The starting design was a 118-residue nanobody with no settled way of sitting on its target, histidinol-phosphate transaminase (possibly just one domain of the enzyme). Every structure and binding effect described here was computed, and none was measured.

Target: MQVKDALVGERRRLMAALADVPYLEPYPSHANFILCKVQGRDAKGVKDALANKGIMVRHYAKKELSGFIRISVGKPEHTDALLEALHSI

Starting nanobody: QVQLVESGGGLVQAGGSLRLSCAASGSISSIRFMGWYRQAPGKQRDFLAVIKEDGSTEYADSVKGRFTISRDNAKNTAYLQMNSLKVEDTAVYYCAAKLSAYPSKTYWGQGTQVTVSS

Folding the sequences together gives this model.
Amino acid sequence: MQVKDALVGERRRLMAALADVPYLEPYPSHANFILCKVQGRDAKGVKDALANKGIMVRHYAKKELSGFIRISVGKPEHTDALLEALHSI
Amino acid sequence: QVQLVESGGGLVQAGGSLRLSCAASGSISSIRFMGWYRQAPGKQRDFLAVIKEDGSTEYADSVKGRFTISRDNAKNTAYLQMNSLKVEDTAVYYCAAKLSAYPSKTYWGQGTQVTVSS
């Protein structure tokens, strides 16, 4: 099994799980990250709340992207921690 | 193709209770989850509660123990029972839903005003 195949598998798992987060609209991705539109909450506020729990995601101040966060695809344990945080904030 | 209509908002005294309803209509597949949010003036919209198709629920810490979400799958309706209301619960309350057929798309209602007086 190549490293590429493991990353694709974790990306698919993360994508499916993000669809269960009420305030996120994840976009399909072939990269090492998933772009999510933040709906019904302030995107920077979500980033800050996650950071307070030790979870880092990217937020862009640019007008066109200010409603989004970017979530990197990482190790399975990092995905689990991210998802726990997303469901607690 | 999907519309969410909130109802049940209004004016209530602190310590009181209110029940919000959110009815989904239109071209509806099964509803993956329904949820409630609120937005006070000058503040960001905050997550409150979600109920999933299997009946499991999640609540924001700020409302745990005071608010209860439920759903009637036959009516495609979610309810938010709000007890022990405080002035700081004053906000516009929004319903949200995701359908099983389009799980990344979120549908939003128009909002209903809840005002809690001291």
């Amino acid at each position: 099994m190549q490293v590429k195949d493991a990353l694709v598998g974790e990306r698919r798992r993360l994508m499916a799980a993000l669809a269960d987060v009420p305030y996120l609209e994840p976009y399909p991705s072939h990269a090492n990250f998933i772009l999510c539109k933040v709906q019904g909450r302030d995107a920077k506020g979500v980033k800050d709340a996650l950071a307070n729990k030790g979870i880092m995601v990217r937020h862009y101040a640019k007008k066109e992207l200010s409603g989004f966060i970017r979530i990197s695809v990482g190790k399975p344990e990092h995905t689990d921690a991210l998802l726990e945080a997303l469901h607690s904030i | 193709q999907v519309q969410l209509v909130e109802s049940g908002g209004g004016l209530v005294q602190a310590g009181g209770s209110l029940r919000l309803s959110c009815a989904a209509s239109g071209s509806i597949s099964s509803i993956r989850f329904m949820g409630w949010y609120r937005q006070a003036p000058g503040k960001q919209r905050d997550f409150l509660a979600v109920i999933k198709e299997d009946g499991s629920t999640e609540y924001a810490d700020s409302v745990k123990g005071r608010f209860t979400i439920s759903r009637d799958n036959a009516k495609n309706t979610a309810y938010l029972q709000m007890n022990s209301l405080k002035v700081e619960d004053t906000a516009v309350y929004y319903c949200a839903a995701k359908l099983s057929a389009y799980p990344s798309k979120t549908y939003w209602g128009q909002g209903t005003q809840v005002t809690v007086s001291s």

Numbering runs sequentially along each chain, without an antibody scheme. Edits are always to the nanobody, and each variant was compared with the working design, the best one up to that point.

The first variant combined E58S in CDR2 with K105N+T106W in CDR3, none of which had definable contacts beforehand. It underperformed in silico. Removing two charges and adding a large aromatic ring left the pose unsettled, so there was no interface to explain the result.

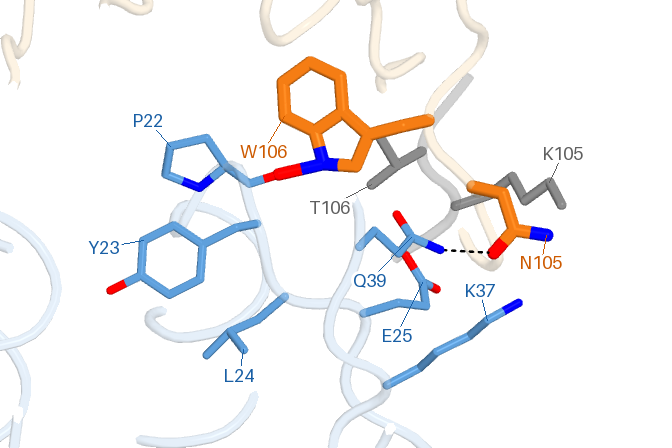
T106W and K105N near target P22, Y23, L24, E25, K37 and Q39, with old side chains gray, new ones orange and target residues blue. Dashes in these pictures mark polar contacts in a single prediction; the text goes by what most predictions agree on, which may be fewer bonds.

S104D+K105L made CDR3 more acidic, again at positions without known partners. The result was a predicted loss. The nanobody still had no reliable placement, and the two effects could not be separated.

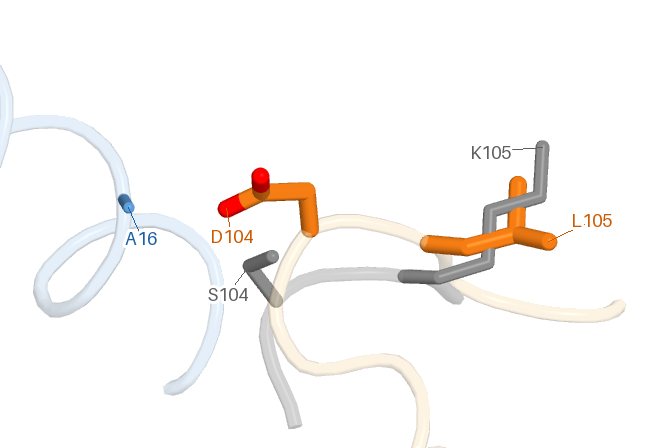
S104D and K105L near target A16, with the old binder laid onto the new pose.

R32H+K98I replaced two long basic side chains, in CDR1 and CDR3, whose contacts were likewise undefined. This variant was expected to be a weaker binder. Its pose also stayed uncertain, offering no structural explanation.

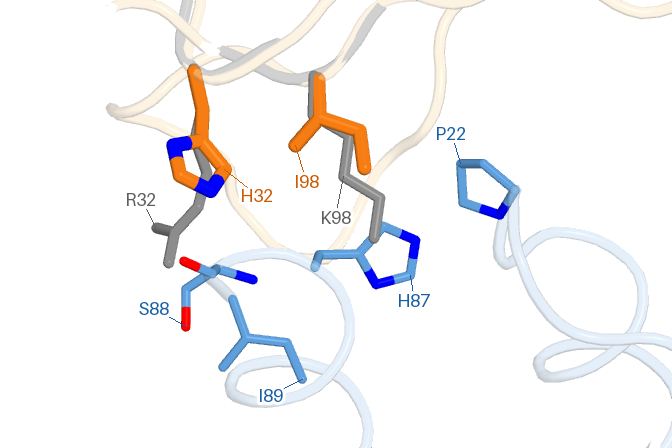
K98I and R32H with target P22, H87, S88 and I89, the old binder laid onto the new pose.

F33V shrank a CDR1 phenylalanine that had no assignable partner. It brought a predicted gain and became the working design. The nanobody now had a definite pose, with V33 resting against target D20 and P22, in the stretch leading out of a helix. Probably the smaller side chain let CDR1 approach where the ring had not fitted.

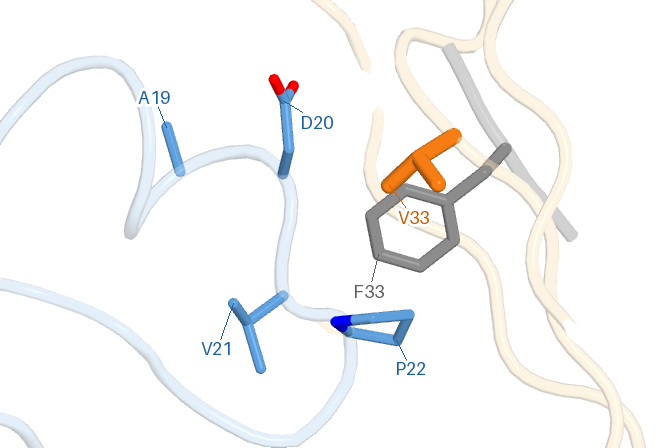
F33V beside target A19, D20, V21 and P22.

R32K altered the neighboring arginine, which formed a salt bridge with target D20, lay against A19 and hydrogen-bonded to the A16 backbone. The variant underperformed in silico, and the pose became uncertain again. Positive charge alone was apparently insufficient: arginine's broad guanidinium can serve a carboxylate and a backbone carbonyl together more readily than lysine's single amine.

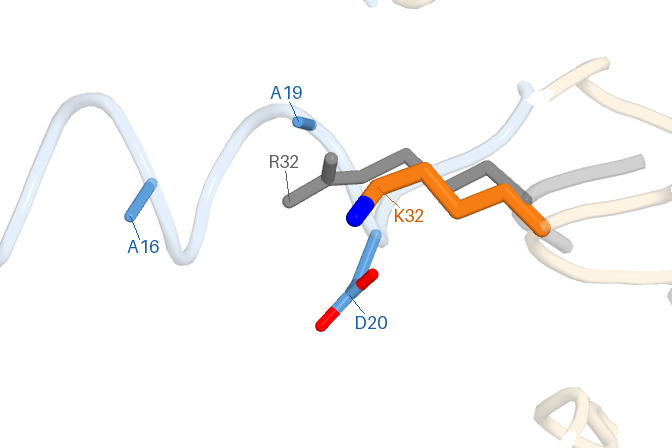
R32K with target A16, A19 and D20.

S104Y enlarged a CDR3 serine that only grazed target E25. This variant was expected to be a stronger binder and was carried forward. The tyrosine lay against target M15, A19 and P26 and hydrogen-bonded to the M15 backbone. Its ring likely covered a nonpolar patch between helix and strand that serine was too short to reach.

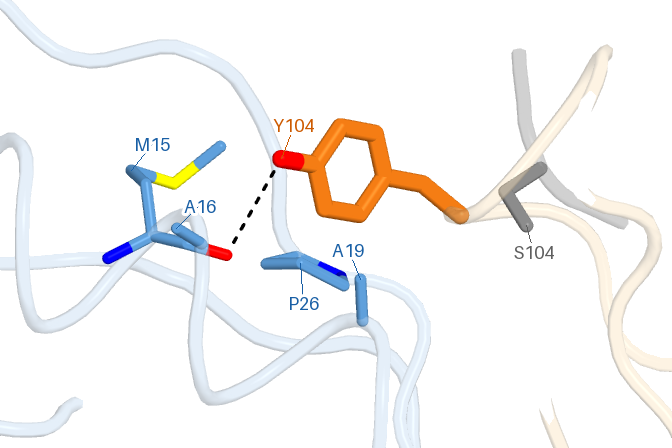
S104Y with target M15, A16, A19 and P26.

G35N+K98Y came next. G35, in CDR1, just brushed target P22, while K98 hydrogen-bonded to the backbones of target L18, V21 and L24 and leaned on A19 and P22. The predicted loss was large, and no dependable pose remained. Tyrosine could hardly replace an amine suited to three backbone carbonyls, but crowding at position 35 may also have contributed.

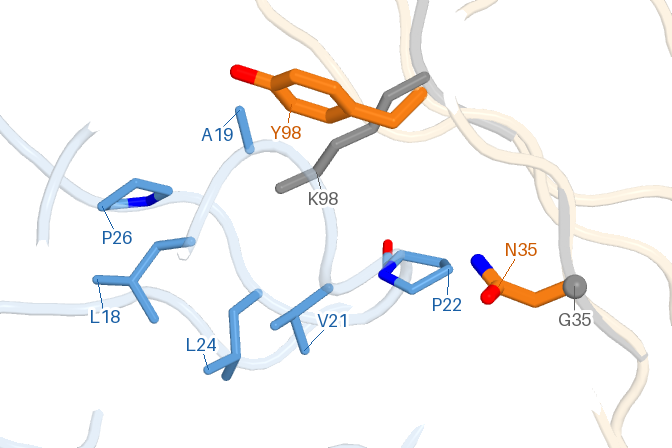
K98Y and G35N laid onto the earlier pose, with target L18, A19, V21, P22, L24 and P26.

V50S put a small polar residue in place of a CDR2 valine that sat against target P22. It underperformed in silico. The serine made only glancing contact with target H87 and none with P22, suggesting that the proline ring was better served by a nonpolar neighbor.

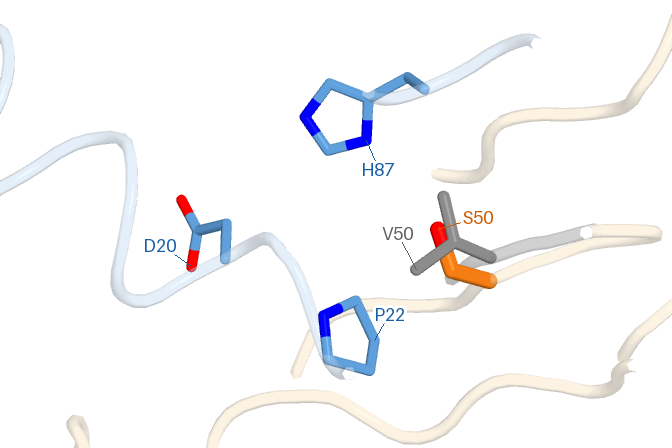
V50S with target D20, P22 and H87.

Y104T removed the ring that covered target M15, A19 and P26. This variant was expected to be a much weaker binder. Threonine kept only P26 and lost the M15 hydrogen bond, presumably for lack of reach. Elsewhere, nanobody R45 let go of target R41, and nanobody T106 and W108 lost their contacts with target Q39. A new salt bridge from nanobody D61 to target K53 evidently did not compensate.

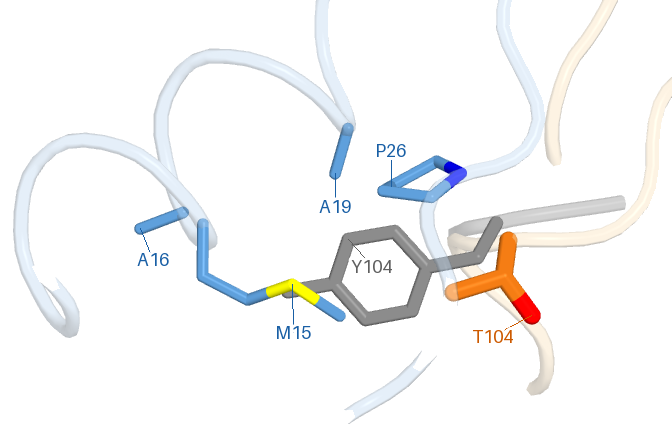
Y104T with target M15, A16, A19 and P26.

E53R+E58A removed two acids from CDR2, where E53 had no lasting contact and E58 rested on target H87. The pair outperformed the working design in silico and replaced it. R53 still had no steady partner, and A58 only skimmed H87. Nanobody R32 gained a hydrogen bond to the target A19 backbone, and K98 gained contact with target V21. Three contacts disappeared: nanobody Y37 with target P22, F47's backbone hydrogen bond with target I89, and K52's salt bridge with target D20. Less negative charge near D20 may have helped, but the contacts did not clearly explain the gain.

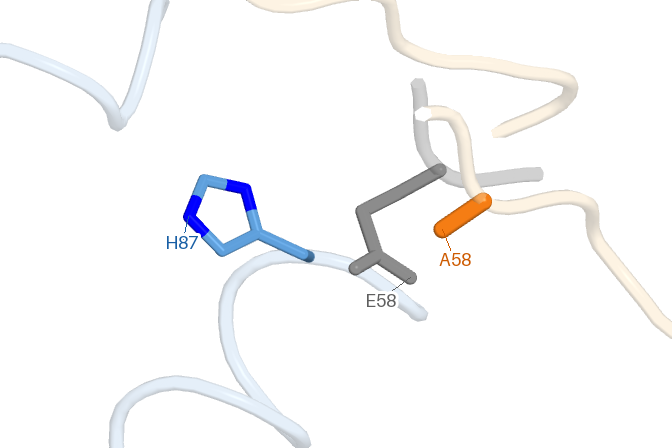
E58A beside target H87.

V33T+G35V+Y104W changed the valine on target D20 and P22, the glycine at the edge of P22, and the tyrosine on M15, A19 and P26. A large predicted loss followed, and the pose could no longer be defined. Added polarity at 33, added bulk at 35 or the larger, hydroxyl-free ring at 104 could each have been responsible.

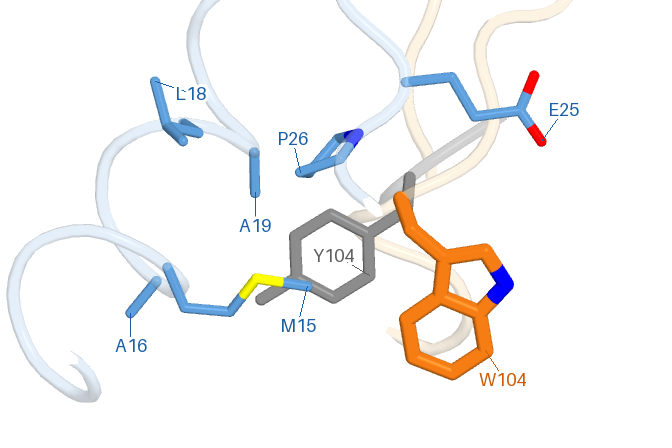
Y104W with target M15, A16, L18, A19, E25 and P26.

A101S+Y104L+K105V stayed within CDR3. A101 had no steady partner, Y104 held its patch around target M15, and K105 grazed target E25. The variant underperformed badly in silico. Contacts at 101 and 105 were unchanged, but leucine reached only target A19. Nanobody K98 lost its packing on target A19 and V21, and W108 left target R41, although R32, Y37 and F47 regained earlier contacts. Losing the tyrosine was the likeliest cause, in line with Y104T, though it was not isolated here.

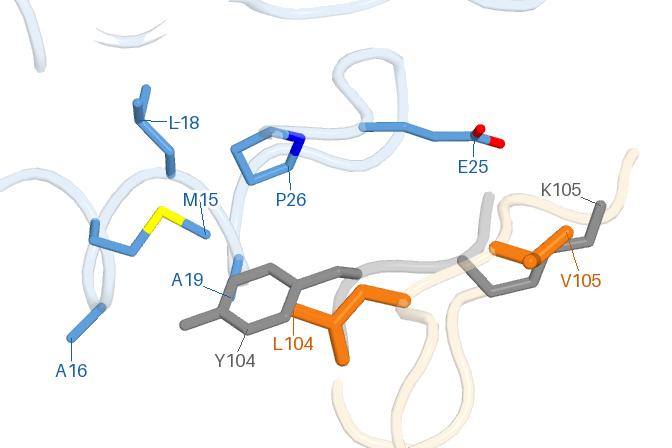
Y104L and K105V with target M15, A16, L18, A19, E25 and P26.

D54G removed a CDR2 side chain with no lasting target contact. The predicted loss was large. Glycine made no steady contact either, but nanobody R32 lost its hydrogen bond to target A19, K98 left V21 and W108 left R41, while Y37 regained target P22 and K52 its salt bridge with D20. A more flexible loop might have shifted the pose, though the contacts gave no direct explanation.

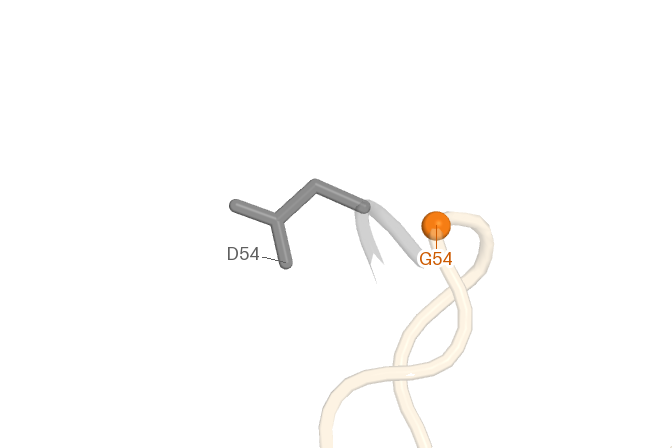
D54G, with no target residue close enough to be drawn.

R32Y+V33T+G35Y rebuilt the part of CDR1 where R32 engaged target A19 and D20, V33 met D20 and P22, and G35 brushed P22. It was expected to be a far weaker binder, and its placement became unreliable. Tyrosine could not keep the salt bridge, and a ring at 35 may not have fitted, but the edits could not be judged individually.

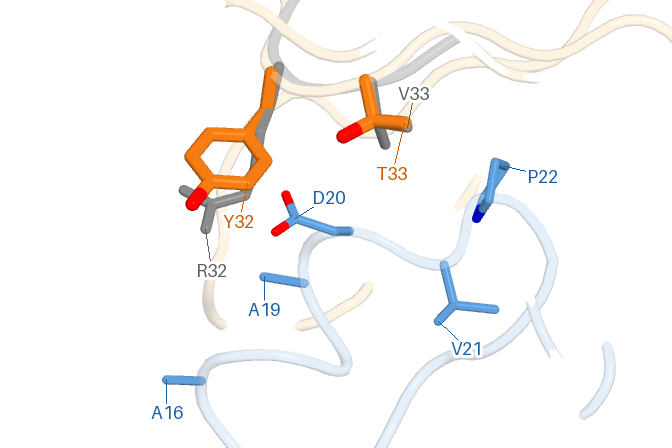
R32Y and V33T laid onto the earlier pose, with target A16, A19, D20, V21 and P22.

K52L+D54G+T106V spanned two loops. K52 lay against target D20 and H87, and D54 had no steady partner. T106 touched target P22, E25 and Q39, with hydrogen bonds to the P22 backbone and from its own backbone to E25. The combination gave a predicted gain and became the working design. L52 kept only D20, G54 stayed out of contact, and V106 gave up both hydrogen bonds to nestle against target P22, Y23, L24 and Q39. A nonpolar side chain plausibly suited that largely hydrophobic stretch. Since D54G alone had been a large predicted loss, K52L, T106V or both probably offset it or changed its effect.

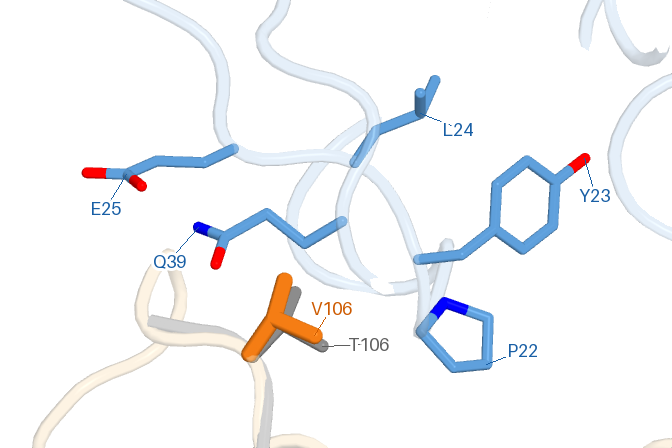
T106V with target P22, Y23, L24, E25 and Q39.

G35D placed an acid at the glycine that brushed target P22. It underperformed heavily in silico, leaving no trustworthy pose. Asparagine, valine and tyrosine here had all accompanied large predicted losses, and this single edit showed that position 35 could cause one alone. The simplest inference was a lack of room for these side chains, perhaps worsened by burying a charge.

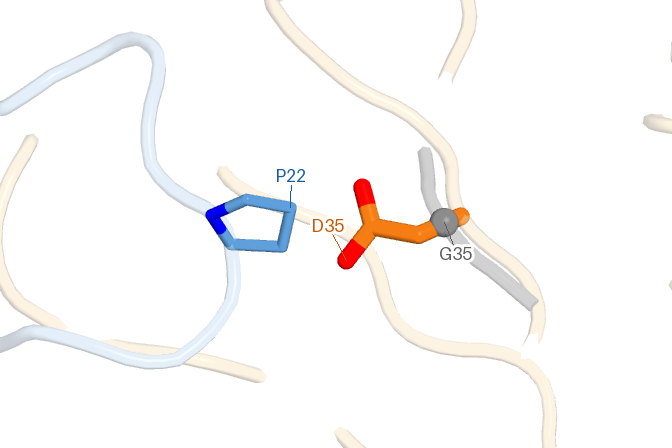
G35D laid onto the earlier pose, beside target P22.

The best design overall carried F33V+K52L+E53R+D54G+E58A+S104Y+T106V. It had a well-defined modelled interface and was expected to be a far stronger binder than the start.

Final nanobody: QVQLVESGGGLVQAGGSLRLSCAASGSISSIRVMGWYRQAPGKQRDFLAVILRGGSTAYADSVKGRFTISRDNAKNTAYLQMNSLKVEDTAVYYCAAKLSAYPYKVYWGQGTQVTVSS

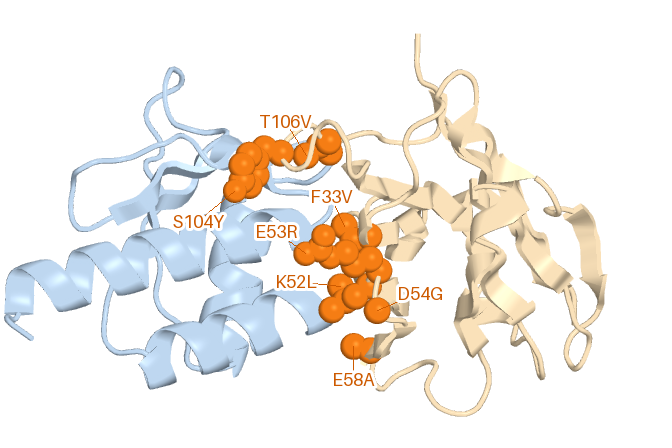
The whole final complex, with the target pale blue, the binder pale orange and side chains that differ from the start as orange spheres.

On this target, the predictions favored a binder built around the stretch from M15 to P26. Two basic nanobody residues anchored it: arginine at 32 for target D20 and the A19 backbone, and lysine at 98 for the backbones of target L18, V21 and L24. Tyrosine at 104 covered target M15, A19 and P26 while supplying a hydrogen bond. Compact nonpolar valines at 33, 50 and 106 surrounded target P22, with glycine at 35 leaving room and leucine at 52 meeting D20. The nanobody framework, never edited, completed the interface: Y37 met target Y23 and R41, R45 and W108 held target Q39 to R41, and F47 lay on target H87 to I89.

The predictions argued against phenylalanine at 33, lysine at 32, serine at 50, shorter nonaromatic residues at 104 and every side chain tried at 35. Support for K98, V106 and the other CDR2 edits was less direct, because it came from combined edits, and D54G was tolerated only alongside K52L+T106V.